The site on this ubiquitin-like domain-containing protein from Eimeriorina posed a problem of mixed chemistry. Exposed hydrophobic side chains lay among acidic and basic ones, across helices, strands and loops, so a binder had to cover nonpolar surface while accommodating the charges beside it. All structures and outcomes described here were computed, and remain plausible but untested predictions.

Target sequence: MATDSSSGLSLPPKNGELREKEDAALQGDDLRLTVTLADREPVQIEVKSSTEVGYVKLLLAERLGVEAWRLRLFYHNDGKEVTLIDPMSLCDFKGIRPPTAELQAQVL

Starting binder, a nanobody: QLQLVESGGGLVQAGGSLRLSCTASGSVSEMGWFRQGPGKEREFVAYIEIIFEEPYYADSVKGRFTISRDNAKNTLYLQMNSLKSEDTAVYYCAATEIKKGYRIVWGKGTRVTVSS

Predicted complex (target, then binder):
Amino acid sequence: MATDSSSGLSLPPKNGELREKEDAALQGDDLRLTVTLADREPVQIEVKSSTEVGYVKLLLAERLGVEAWRLRLFYHNDGKEVTLIDPMSLCDFKGIRPPTAELQAQVL
Amino acid sequence: QLQLVESGGGLVQAGGSLRLSCTASGSVSEMGWFRQGPGKEREFVAYIEIIFEEPYYADSVKGRFTISRDNAKNTLYLQMNSLKSEDTAVYYCAATEIKKGYRIVWGKGTRVTVSS
């Protein structure tokens, strides 16, 4: 899967001038996610801050034995619940920054 | 392959309204709108989870834009009210395909021009 580019659609770069040249250099920093679920132990996932939300759902889905499309990821920022959406990178969300972040997941 | 077809773009005066449509050719779990203005990066506009149906909006459009969908037609809408010149952009539909694995598909875009 990692070598298969068939799922290679990506979000627009945060800085348009640096798209293709910086893709290899924009790996992001290490980010440890603690994902809390109802009635289950939290799941730890090691990713990069540049990792797309859809991919995080795929990793979590494999751990939980469910299809990724059934997962909703969210977190609380300034008292508001913010849903993470598949096309965006983790670092696109305010308050999700290395070295660690707490997320919540719901199986739909 | 999943296809997304946008429509509804056009020229509109500031303060006016426009409704964009995006029809998906297959099953999707999330759909939404992004836009790219002249010389700018593509930015998030609005998104909706198909199953949970909870909408999410960028701060710049909150209160003016409404995302909705017609499940029977597998079509996503973006109602844009109180349009401003800074809303001028190519609007792209994006969706996550329901499939093994992970796949995000983008439409070709529909142009919106807001004149003063």

Residues were numbered sequentially along each chain, without an antibody scheme. Each mutant was made from and compared with the reference, the best design up to that point.

## Mutant 1: position 104

I to T at position 104 seemed to hurt predicted binding badly. The isoleucine, in the binder's third hypervariable loop (CDR3), had rested against target D86 and P87. With threonine, the binder could not be placed reliably. A smaller, polar side chain was probably a poor cover for the proline ring.

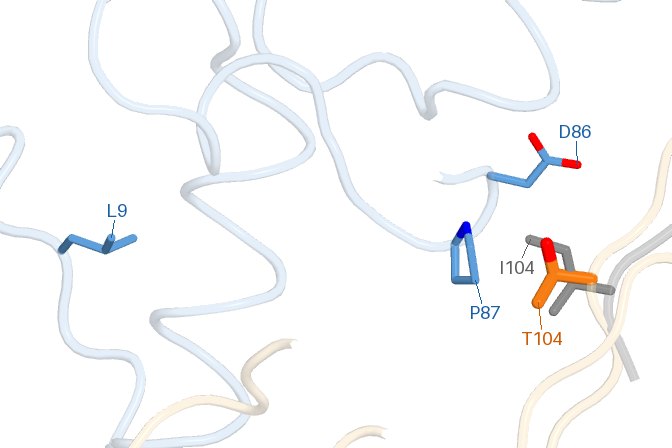
I to T at position 104, with the old side chain gray, the new one orange, and target L9, D86 and P87 blue. Throughout, dashed lines are the polar contacts of just the one model drawn; the text counts only contacts that most of the models share.

## Mutant 2: position 54

E to S at position 54 amounted to a neutral mutation for modelled binding, and was not kept. The CDR2 glutamate had formed a salt bridge with target R72 but also lay near the like charge of E81. Serine made no lasting contact, so an attraction and a repulsion may have been lost together.

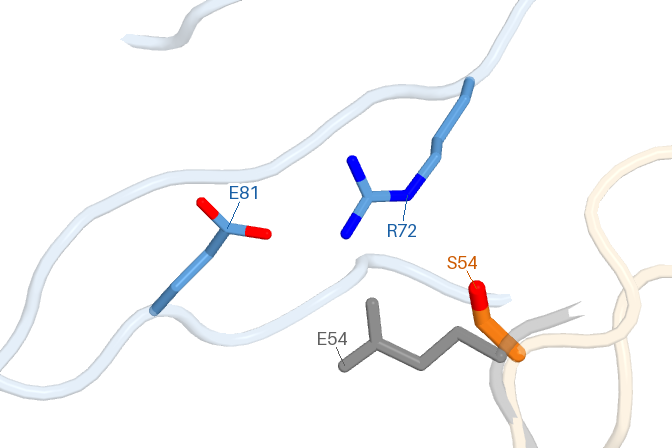
E to S at position 54, with target R72 and E81.

## Mutant 3: positions 29 and 96

After S to F at position 29 and T to V at position 96, computed binding moved sharply downward. Binder S29 had touched target W69, and binder T96 had hydrogen-bonded to D86. The mutant gave no dependable complex. Added bulk or the lost hydroxyl could have been responsible, but the pair did not separate them.

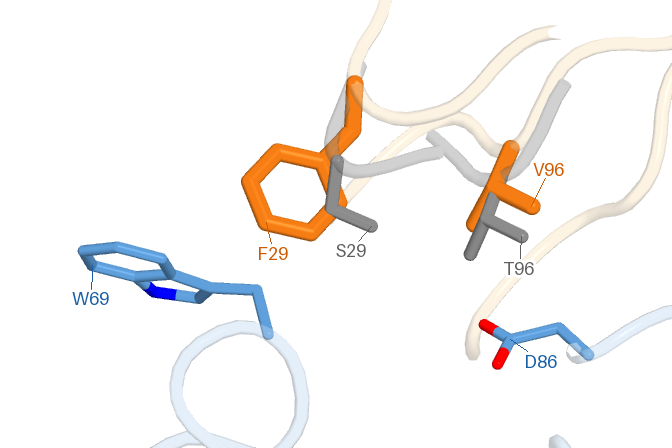
S to F at position 29 and T to V at position 96, with target W69 and D86.

## Mutant 4: position 104

I to L at position 104 looked like an improvement in predicted binding, and the mutant became the reference. Leucine kept the contact with target P87 and gave up D86. As the binder shifted, its K100 reached target E67, and its Y102 met L58 and hydrogen-bonded to the D86 backbone. Binder R42 left target P12, and binder T96 no longer pressed against D86. Moving the side-chain branch apparently let CDR3 settle better.

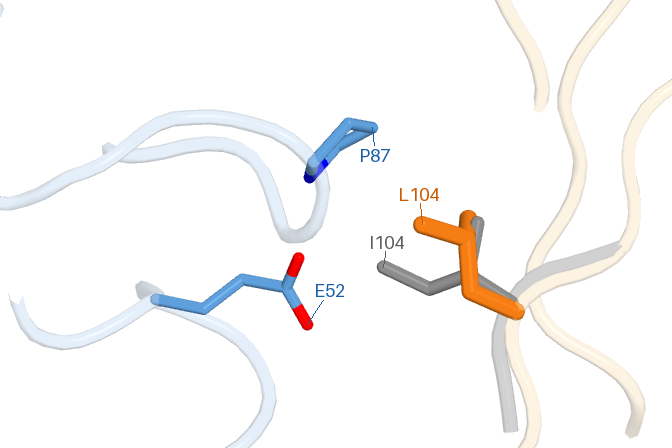
I to L at position 104, with target E52 and P87 and the old binder laid onto the new pose.

## Mutant 5: position 100

With K to P at position 100, expected affinity worsened. The lysine's contact with target E67 disappeared. Binder Y102 moved toward target K57, A68 and W69, leaving Y55 and losing its hydrogen bonds to E52 and the D86 backbone. Proline's constrained backbone may have reshaped the loop.

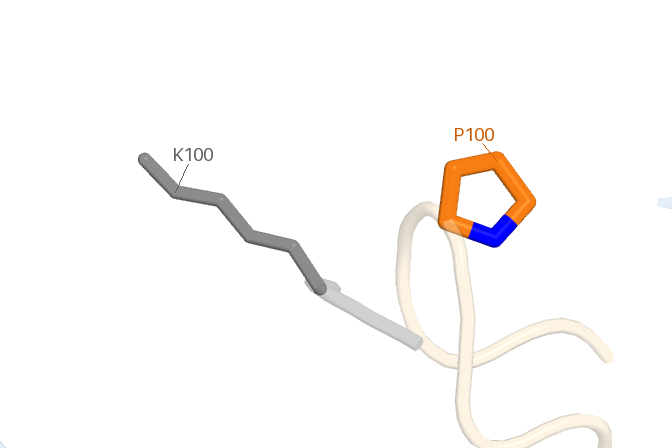
K to P at position 100, with the old binder laid onto the new pose.

## Mutant 6: position 51

I to G at position 51 appeared to harm modelled binding severely. In the reference, this CDR2 isoleucine lay against target L108, and without it no trustworthy arrangement emerged. In this background, the loop may have depended on that contact or on a backbone stiffer than glycine's.

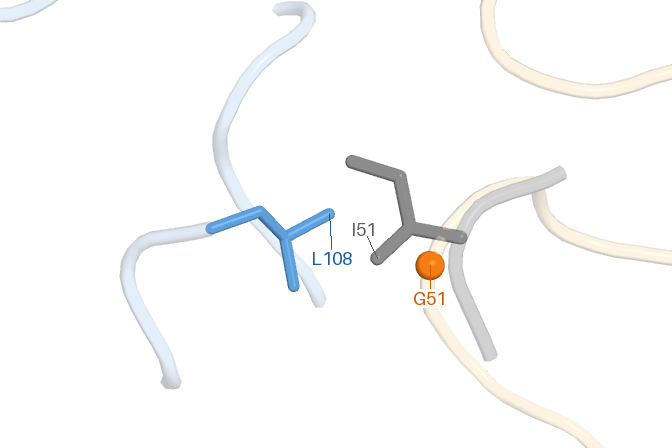
I to G at position 51, with target L108 and the mutant laid onto the earlier pose.

## Mutant 7: position 49

E to L at position 49 was a large upgrade to predicted binding and was carried forward. The glutamate, at the start of CDR2, had formed a salt bridge with target R72. Leucine lay against both R72 and T83. The binder shifted, bringing its F52 onto target R70 and L71, while its K100 left E67. Nonpolar contact with these strands was apparently worth more than the ion pair, perhaps because burying a carboxylate strips away its water.

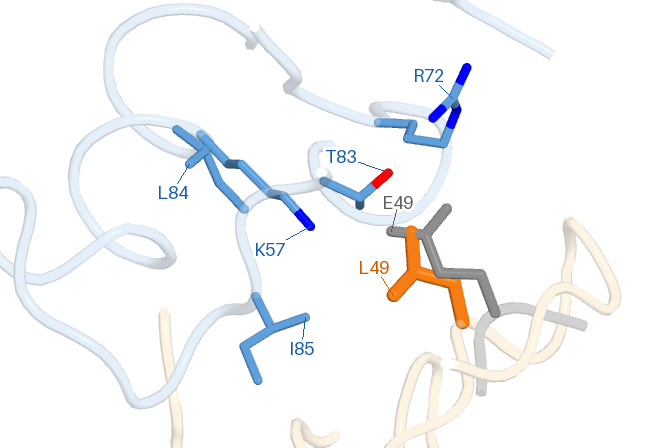
E to L at position 49, with target K57, R72, T83, L84 and I85.

## Mutant 8: positions 101 and 102

After G to I at position 101 and Y to N at position 102, modelled binding fell far below the reference. The tyrosine had spanned target E52, G54, Y55, L58 and D86, hydrogen-bonding to E52 and the D86 backbone. Asparagine only grazed G54. Isoleucine made fuller contact with L58 than glycine had, so the missing ring was the likelier cause, although neither mutation was tested alone.

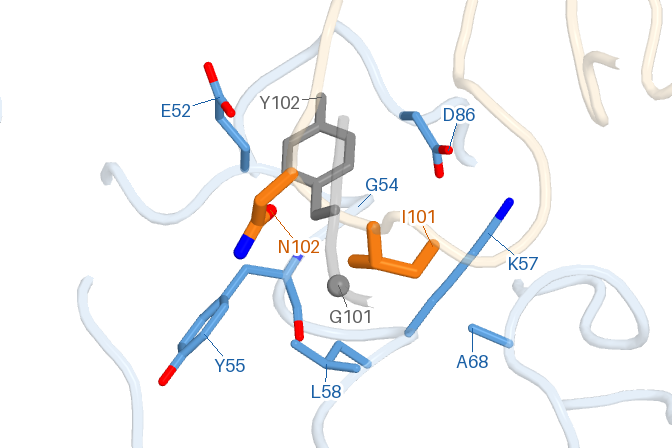
G to I at position 101 and Y to N at position 102, with target E52, G54, Y55, L58 and D86.

## Mutant 9: position 102

Y to H at position 102 looked like a step backward in computed binding. Histidine retained target G54, L58 and D86, hydrogen-bonded to D86 and reached K57 and A68, but lost E52 and Y55. The smaller ring seemed only a partial substitute, lacking the reach of the tyrosine hydroxyl.

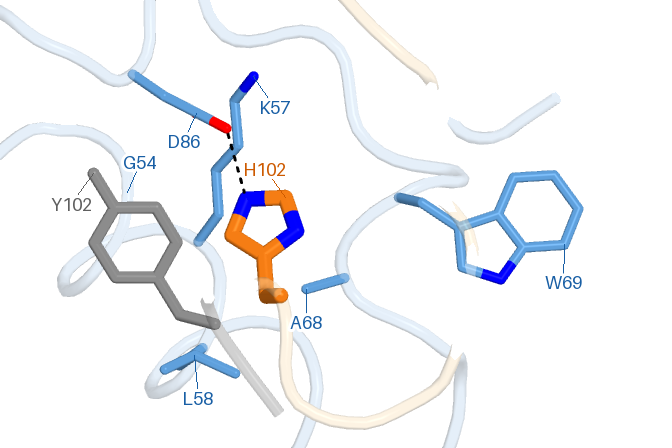
Y to H at position 102, with target G54, K57, L58, A68 and D86 and the old binder laid onto the new pose.

## Mutant 10: position 51

With I to G at position 51, now in the L49 background, predicted affinity was maintained, and the reference stood. Contacts with target W69 and L108 vanished, and binder F52 slipped off R70, L71 and Q106. The same mutation had been very costly in mutant 6, which suggested that L49 had made the binder less dependent on I51.

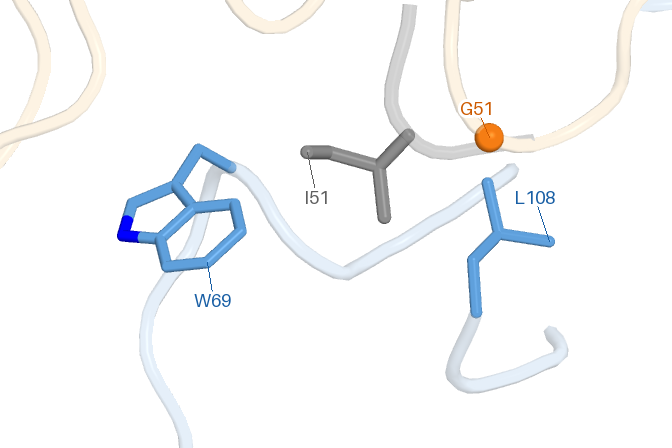
I to G at position 51, with target W69 and L108.

## Mutant 11: positions 29 and 30

S to M at position 29 with E to Y at position 30, both in CDR1, seemed to weaken predicted binding greatly. Methionine still touched target W69. Tyrosine stayed against D86, but lost the hydrogen bond to its backbone and replaced the K57 salt bridge with a hydrogen bond. Binder L49 also left target R72, and binder F52 left R70 and L71. The lost charge was a plausible cause, though methionine may have contributed.

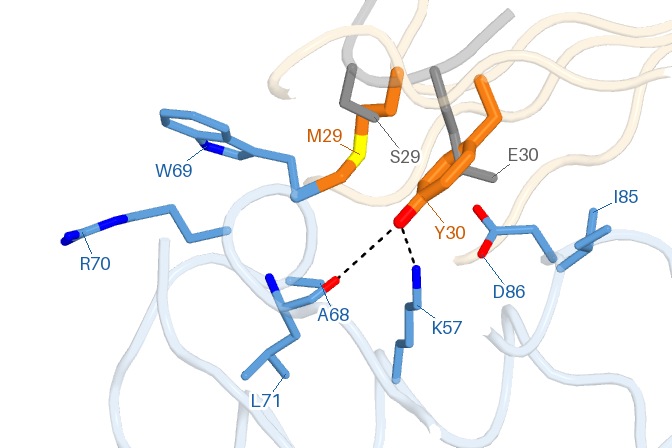
S to M at position 29 and E to Y at position 30, with target K57, W69, R70, L71 and D86.

## Mutant 12: positions 52 and 104

F to S at position 52 with L to H at position 104 counted as a downgrade to modelled binding. Phenylalanine had covered target R70, L71, R72, Q106 and L108, whereas serine reached only L108. Histidine still met P87, but binder Y102 lost its hydrogen bonds and binder L49 left target T83. Both mutations made a hydrophobic contact more polar, and either could have mattered.

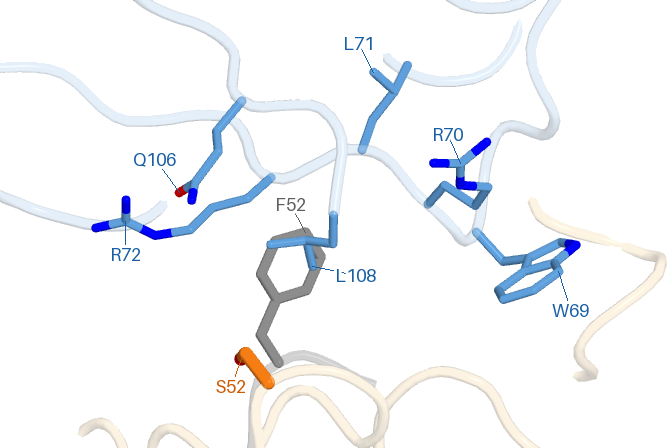
F to S at position 52, with target R70, L71, R72, Q106 and L108.

## Mutant 13: position 102

After Y to G at position 102, computed binding dropped steeply. Glycine merely brushed target L58 and E67, replacing neither the ring's broad contact nor its hydrogen bonds. Binder F52 also withdrew from target R70 and L71, suggesting that the tyrosine helped orient the whole binder.

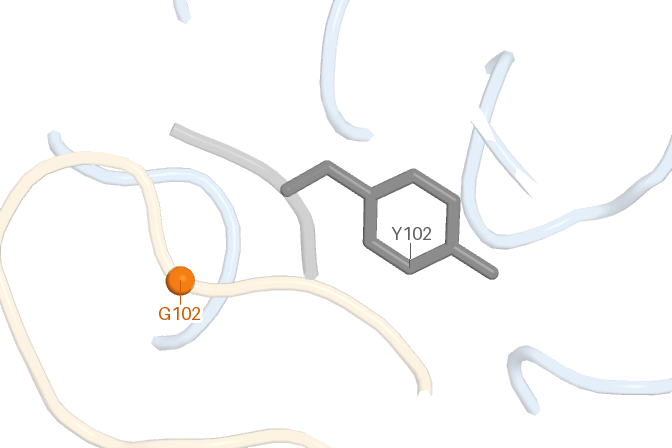
Y to G at position 102, with the old binder laid onto the new pose.

## Mutant 14: position 102

Y to S at position 102 looked like a long step backward in predicted binding. Serine made only glancing contact with target L58, A68 and W69. New contacts from binder E54 to target T83 and from binder K100 to E67 did not compensate. A hydroxyl was apparently of little use without the ring that carried it toward E52 and D86.

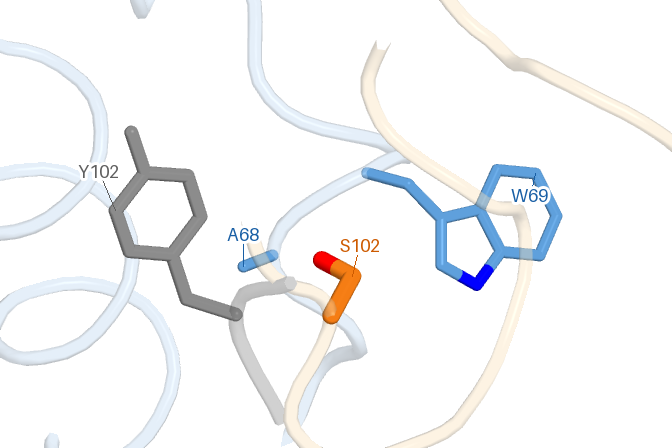
Y to S at position 102, with target A68 and W69 and the old binder laid onto the new pose.

## Mutant 15: positions 51 and 55

With I to G at position 51 and P to T at position 55, expected affinity improved, and both mutations entered the reference. Glycine gave up target W69 and only skimmed L108, while neither residue at position 55 held a target contact. Binder K100 regained target E67, and the binder's G101 backbone hydrogen-bonded to it, although binder L49 left T83. Since glycine alone had been neutral in mutant 10, threonine appeared to make the difference in this pairing. The contacts did not show how.

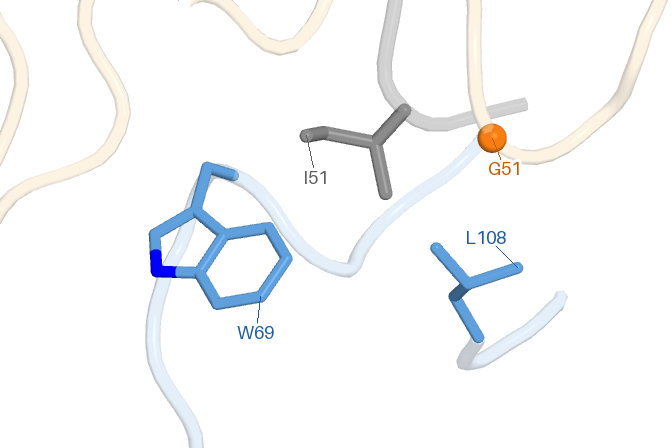
I to G at position 51, with target W69 and L108.

## Mutant 16: position 30

E to M at position 30 seemed to damage modelled binding heavily. Methionine lay against target D86 and P87, but made neither the K57 salt bridge nor the hydrogen bond to the D86 backbone. CDR3 also lost its hold on target E67 and L58. Unlike the glutamate at position 49, this one apparently repaid its burial, despite the nearby like charge of D86.

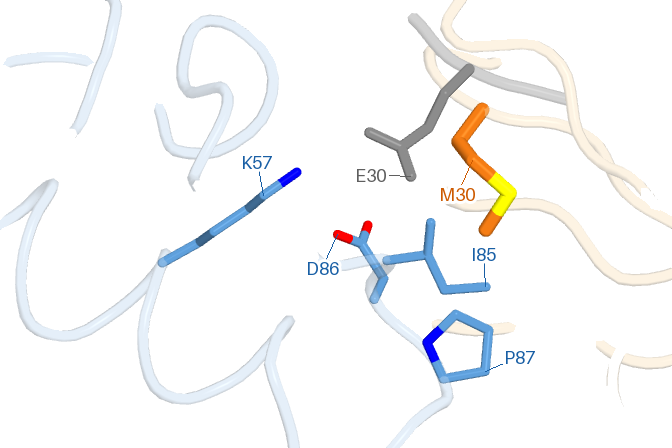
E to M at position 30, with target K57, I85, D86 and P87.

## Mutant 17: position 29

S to W at position 29 was a downgrade to predicted binding. Tryptophan touched target W69 as serine had, but the binder shifted: its I98 left W69, and its K100 and G101 left E67. The large ring probably displaced more useful contacts than it supplied.

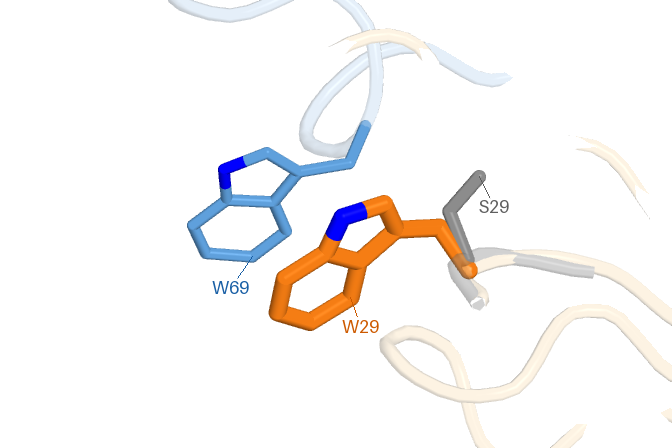
S to W at position 29, with target W69 and the old binder laid onto the new pose.

## The design and the site

Mutant 15 was the best design, with predicted binding far better than at the start. It carried E to L at position 49, I to G at position 51, P to T at position 55 and I to L at position 104.

Final sequence: QLQLVESGGGLVQAGGSLRLSCTASGSVSEMGWFRQGPGKEREFVAYILIGFEETYYADSVKGRFTISRDNAKNTLYLQMNSLKSEDTAVYYCAATEIKKGYRLVWGKGTRVTVSS

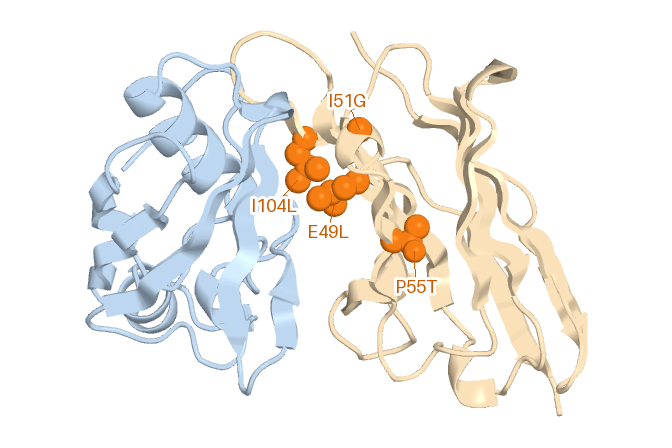
The final complex, with the target pale blue, the binder pale orange and side chains that differ from the start as orange spheres.

The predictions favored broad nonpolar contact secured by well-placed polar bonds. Binder position 102 called for tyrosine, its ring against the target's G54, Y55 and L58 and its hydroxyl reaching E52. Position 30 called for glutamate opposite K57. At the target's R72, by contrast, leucine at position 49 outranked a salt bridge, with phenylalanine at 52 covering the adjacent surface. Leucine at 104 suited target P87, while the binder's unvaried F34, F44 and Y47 covered the patch formed by I85, P87 and M88.

The predictions disfavored smaller residues at 102, loss of the carboxylate at 30, bulk at 29, proline at 100 and polarity at 104. Glycine at 51 depended on its surroundings: it was tolerated only once leucine occupied 49, and favored only when threonine at 55 came with it.